Nanobody variants against a DUF2789 domain-containing protein

Target, a DUF2789 domain-containing protein from Pseudomonadota: MKSIIHPLKDLFEQLGLASGHAEITQFIAQHAPLADSIVLAEVDFFTKDQRDFLRDELLKDAEWAAAIDLLNSQIRIPPPKNLKA

Starting nanobody, numbered sequentially along the chain: QVQLVESGGALVQPGGSLRLSCAASGFISSVLVSRWYRQAPGKEREWVAGILSSDGATKYEDSVKGRFTISRDDARNTVYLQMNSLKPEDTAVYYCAKKSLGSSKRVKTYWGQGTQVTVSS

Co-folded model of the target and the binder:
Amino acid sequence: MKSIIHPLKDLFEQLGLASGHAEITQFIAQHAPLADSIVLAEVDFFTKDQRDFLRDELLKDAEWAAAIDLLNSQIRIPPPKNLKA
Amino acid sequence: QVQLVESGGALVQPGGSLRLSCAASGFISSVLVSRWYRQAPGKEREWVAGILSSDGATKYEDSVKGRFTISRDDARNTVYLQMNSLKPEDTAVYYCAKKSLGSSKRVKTYWGQGTQVTVSS
């Protein structure tokens, strides 16, 4: 039952993004791999409010830190092979 | 096996100042953020301050705002916590931490073993 999608669902809801399994998978696939030189909290596919939230969470080690770390890791590597195939 | 090493902890009187340093025992690539935490006896560790590697932006826990300053010296690979107007409530073991995006793209957090700050009236 546990997958990377459950932790990310709550984060995407907090960000105001579509948070279904398929939407999260597509979002990551659409933007991965993010180059190591690009700071996640500075990417252009987030709004300013979303970027500000991500910066604050990274600075404060707040309640969203683990989910943001997971997104940061997943979006910088090619997605895992799709198990639907 | 990179470790962070804090130094500068001491016994000081209320109103005093200290500067803590945090150095790495080796190279850490792609540091995203450096932070200071503290843990008083019998309490949970709490976040104190953070500084972003990208642009040097800082944030502070409310009880230390205006008294503590986090900074970095990129040439010496060192992060500092300047602590002014110290209060007995600031007594704790202070830990530094750094989050990095490792070579495998897994976010990893490095921790120090801590340095004791005691503010005694």

All structures and binding outcomes here were computed by a prediction model, not measured.

1. Following T58I, K59Y and V107S, the binder was predicted to bind far less tightly than the starting design, which remained the baseline. Its K59 had paired with target D56 and lain against L59 and K60, while V107 had rested on target D69. Tyrosine cannot keep that salt bridge, a plausible cost, but the variant could not be placed reliably enough to check.

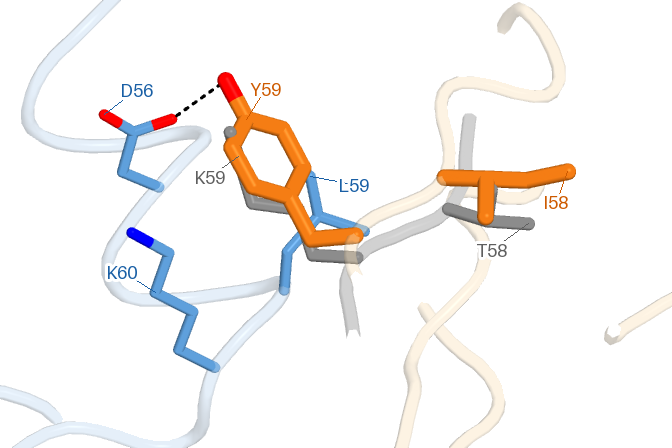
K59Y and T58I near target D56, L59 and K60, with old side chains gray, new ones orange and target residues blue. Dashes in these pictures mark polar contacts in a single prediction; a bond that most other predictions lack is treated as absent in the text.

2. Once R35Y, A57S and V107P were introduced, the nanobody became a tighter binder in the model, and the new baseline. Y35 kept the arginine's hydrogen bond to the target's L58 backbone and added contact with L59. The salt bridge to target D61 passed to binder K99, so the ring may have added packing without leaving that charge unpaired. P107 lost a backbone hydrogen bond to target S73 but spread across D69, N72 and S73.

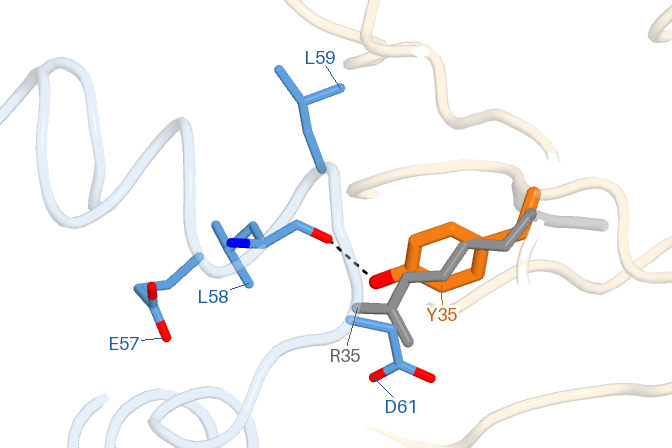
R35Y beside target E57, L58, L59 and D61.

3. With S30K, S57I and K99H, the complex was predicted to be far less stable, and the baseline stood. No dependable pose emerged. The two serines had only grazed the target, whereas K99 had bridged its D61 and D69, so the shorter, mostly neutral histidine was the likeliest culprit.

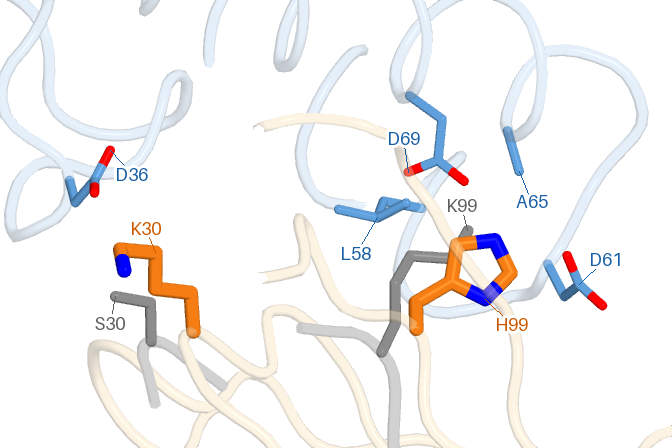
K99H and S30K with target D36, D61 and D69.

4. Following S103T and R106P, the binder was expected to hold the target more tightly, and both swaps joined the baseline. In CDR3, T103 brushed target D36, N72, S73 and R76, while P106 gave up the arginine's contact with S73. Elsewhere, binder V31 settled onto target S37 and V39, and binder L52 moved from target R55 and L59 to V39. Such light contacts at the swapped sites suggested an indirect benefit, perhaps a stiffer loop.

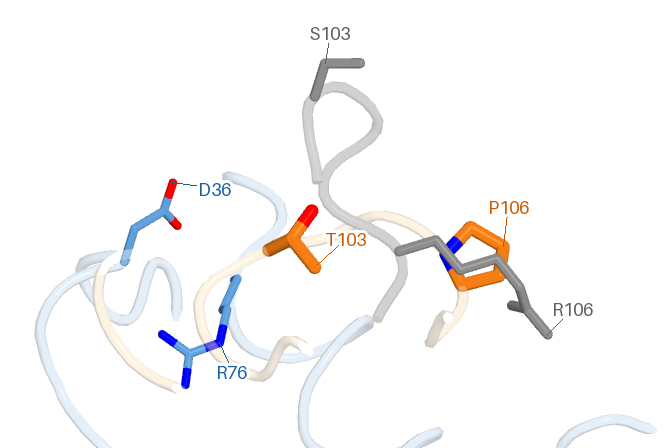
S103T and R106P near target D36 and R76, with the old binder laid onto the new pose.

5. Once V31N, Y35R and S104P were introduced, the nanobody became a far weaker binder in the prediction, and the variant was dropped. R35 recovered its salt bridge to target D61 but lost L59, and binder K99 lost its own bridge to D61, as though the two competed for one carboxylate. N31 also let go of target S37, so the blame could not be assigned to one swap.

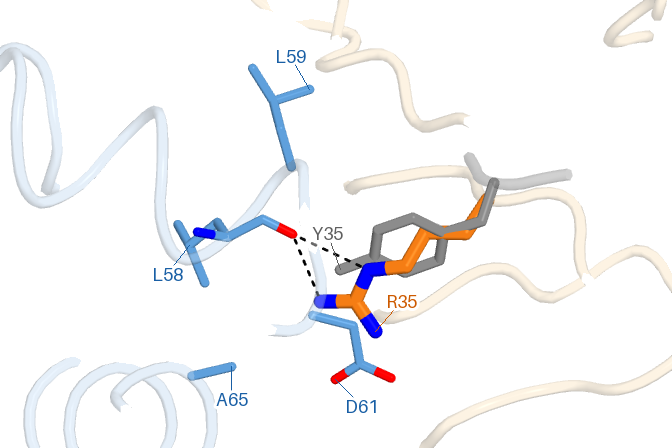
Y35R among target L58, L59, D61 and A65.

6. When the binder acquired V31I and K105G, the modelled complex was less stable, and neither swap was kept. I31 held no steady contact where valine had met target S37 and V39. Position 105 only skimmed target S73 either way, so any harm from glycine may have come through a looser CDR3.

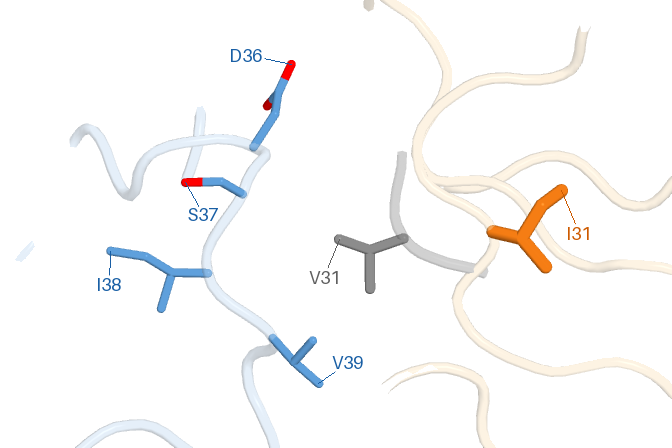
V31I beside target D36, S37, I38 and V39.

7. Following Y35V, K59W and L101N, predicted binding was far weaker, leaving the baseline unchanged. The model found no convincing placement. Valine probably could not reach the target's L58 backbone region as Y35 had, and has no hydroxyl to offer it, while tryptophan lacks the charge that K59 had presented to target D56.

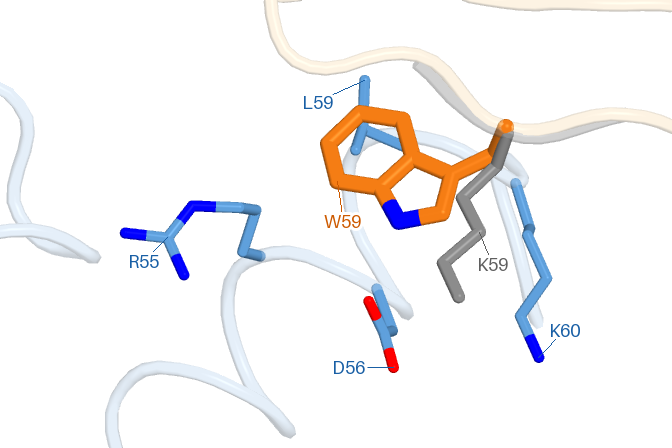
K59W near target R55, D56, L59 and K60, with the variant laid onto the earlier pose.

8. With Y35H, G50S and S54R in place, the nanobody was computed to be a much weaker binder, and was set aside. Its pose was uncertain, leaving only the old contacts to go on. Binder S54 had hydrogen-bonded to target E42, and Y35 had engaged target L58, L59 and D61. Arginine might seem a natural partner for E42, but it did not rescue this combination.

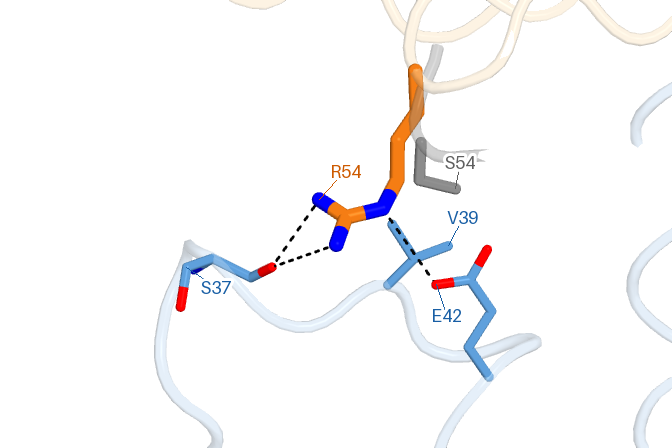
S54R beside target S37, V39 and E42.

9. After the binder acquired S30R and K105G, the complex was predicted to be less stable, so the baseline held. R30 formed a salt bridge with target D36, but binder V31 came away from target S37 and V39, and binder K59 lost its packing against target D56. Variant 6 had shown those same losses, which cast suspicion on the shared glycine.

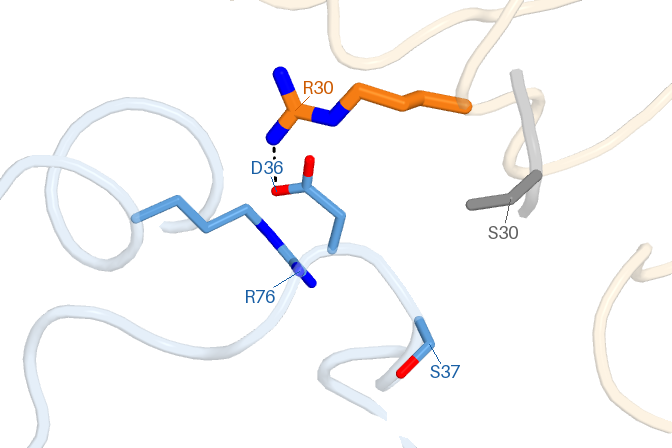
S30R with target D36, S37 and R76.

10. Following V31I, L32Y and S100P, the binder was predicted to bind more tightly, and became the baseline. I31 in CDR1 covered target I38 as well as S37 and V39, and binder L52 regained target R55. Neither Y32 nor P100 made a lasting contact. Since the same isoleucine had disengaged in variant 6, its value probably depended on how the surrounding loops presented it.

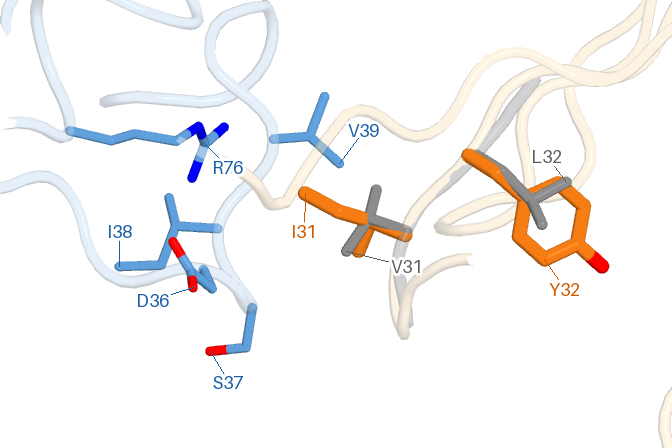
V31I and L32Y with target S37, I38, V39 and R76.

11. Once Y35W, L52F and K99E were introduced, the nanobody became a far weaker binder in the model, and all three were discarded. It had no trustworthy pose. Glutamate put a negative charge where K99 had paired with target D61 and D69, making repulsion likely, and the two larger rings may have added crowding.

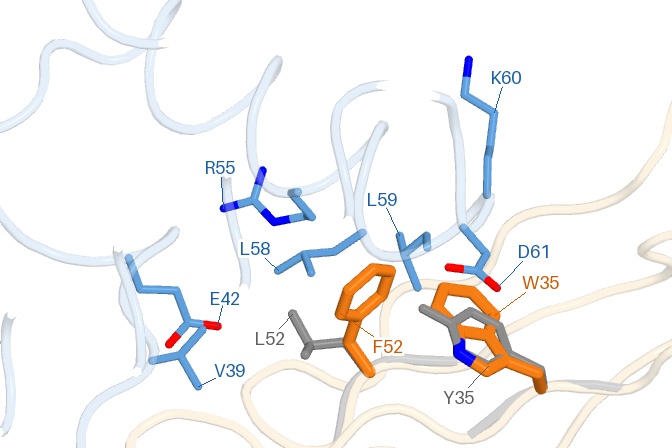
L52F and Y35W near target V39, R55, L58, L59 and D61, with the variant laid onto the earlier pose.

12. With S30R, I31N and S104P, the complex was expected to be less stable, and the baseline stayed. N31 hydrogen-bonded to the target's S37 backbone but lost I38, and P104 kept target R76 but lost I77. R30 leaned on target S37, this time without a salt bridge. The new polar bond apparently did not repay the lost hydrophobic contact.

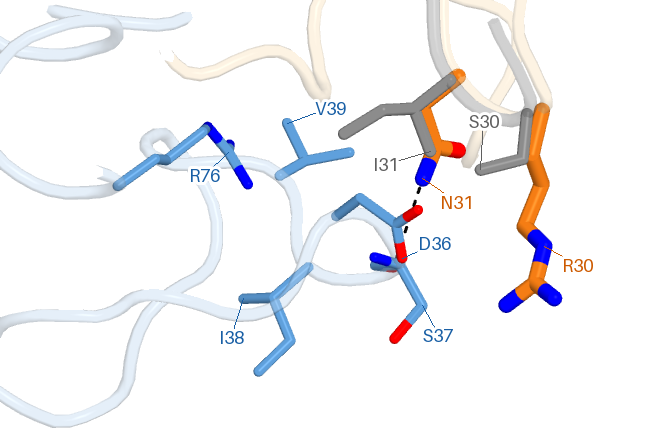
I31N and S30R along target D36, S37, I38 and V39.

13. Following S57T, L101T and S104W, the binder was predicted to bind far less tightly, and was not carried forward. T57 settled against target R55 and L59, T101 reached target L58, and W104 added a backbone hydrogen bond to target S73. Binder L52 slipped off target V39, but the contacts did not explain so large a drop.

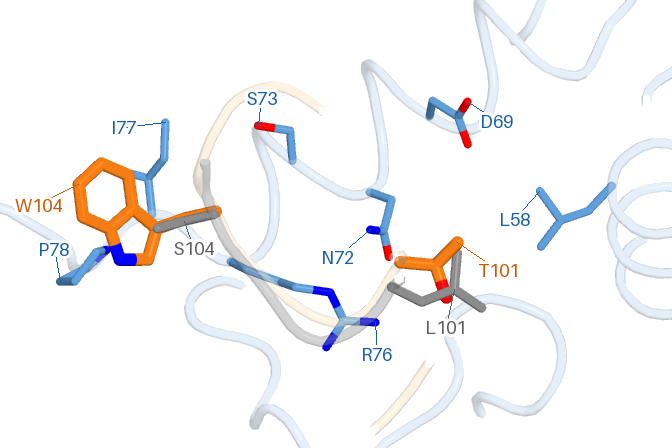
L101T and S104W among target L58, N72, S73, R76 and I77.

14. Once S54Y and K105S went in, the nanobody was modelled as a far weaker binder, and the baseline was retained. Y54 lay across target V39 and E42 without the serine's hydrogen bond to E42. Binder I31 also lost target I38, and binder K99 its bridge to target D61, suggesting that the disturbance spread across the interface.

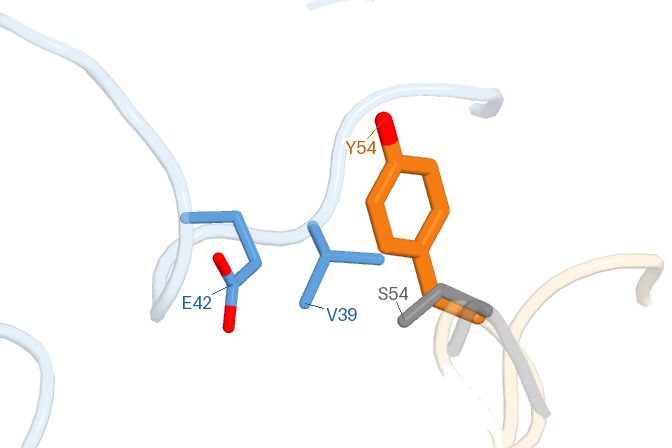
S54Y beside target V39 and E42.

15. When the binder acquired Y35D, G50L and D55E, the predicted complex was far less stable, and the swaps were dropped. No reliable arrangement was found. D35 would have faced the like charge of target D61, and leucine may not have fitted where G50 had skirted target L59. Whether E55 could keep the salt bridge to target R55 remained unknown.

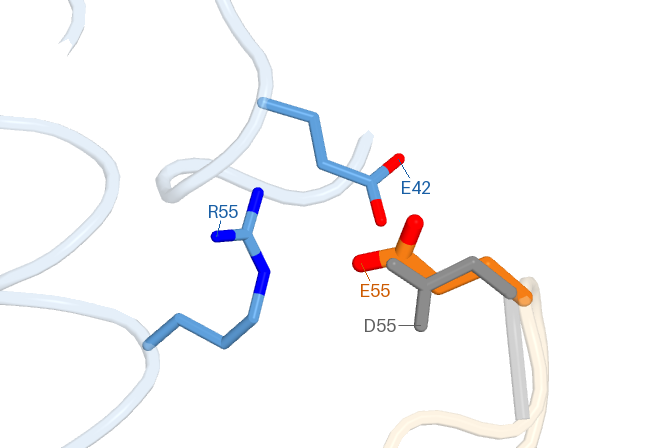
D55E near target E42 and R55, with the variant laid onto the earlier pose.

16. Following I31L and S57D, the binder was expected to bind about as tightly as the baseline, which stayed in place. L31 kept target V39 but lost S37 and I38. D57 gained a salt bridge to target R55 and contact with L59, while binder L52 left R55. Gains and losses may simply have cancelled.

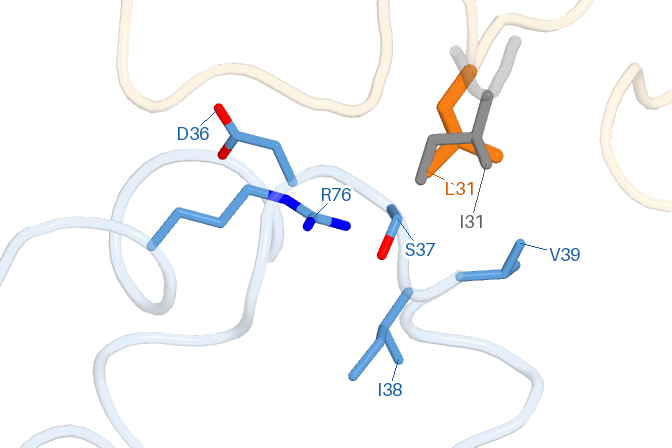
I31L beside target D36, S37, I38 and V39.

The best design was variant 10, predicted to bind far better than the start and with a confidently modelled interface. It carried V31I, L32Y, R35Y, A57S, S100P, S103T, R106P and V107P.

Final sequence: QVQLVESGGALVQPGGSLRLSCAASGFISSIYVSYWYRQAPGKEREWVAGILSSDGSTKYEDSVKGRFTISRDDARNTVYLQMNSLKPEDTAVYYCAKKPLGTSKPPKTYWGQGTQVTVSS

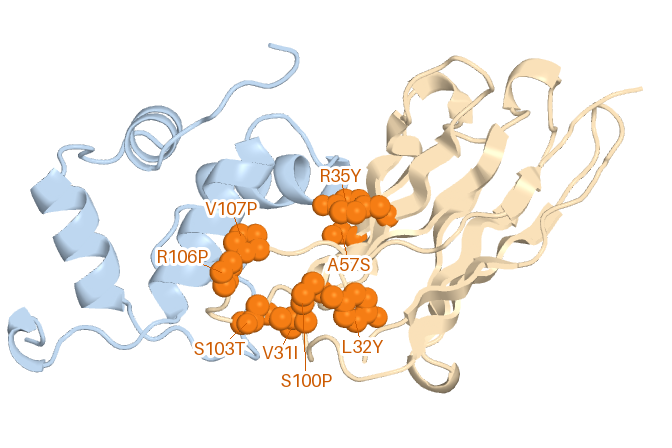
The whole final complex, with the target pale blue, the binder pale orange and side chains that differ from the start as orange spheres.

The predictions favored an aromatic core against target L58 through D61. Binder Y35 and framework W47 hydrogen-bonded to the backbone there, and framework Y37 to D61. Around that core they favored complementary charges: binder K99 with target D61 and D69, binder K59 with target D56, and binder D55 with target R55. Toward target V39 they preferred aliphatic side chains at binder positions 31 and 52, with a small hydrogen-bonding serine at 54 for target E42. A proline-rich CDR3 completed the site, its L101 backbone bonding to target N72 and R76, its S104 lying against target R76 and I77, and its P107 against target D69.

The predictions disfavored variants that replaced the binder's Y35, K59, K99 or K105, put asparagine at 31, or enlarged 50 or 54. Those swaps always came with others, so each warning is an inference. Added contacts alone did not secure better predicted binding, and the safer course appeared to be keeping the core hydrogen bonds and leaving the target's acidic residues paired.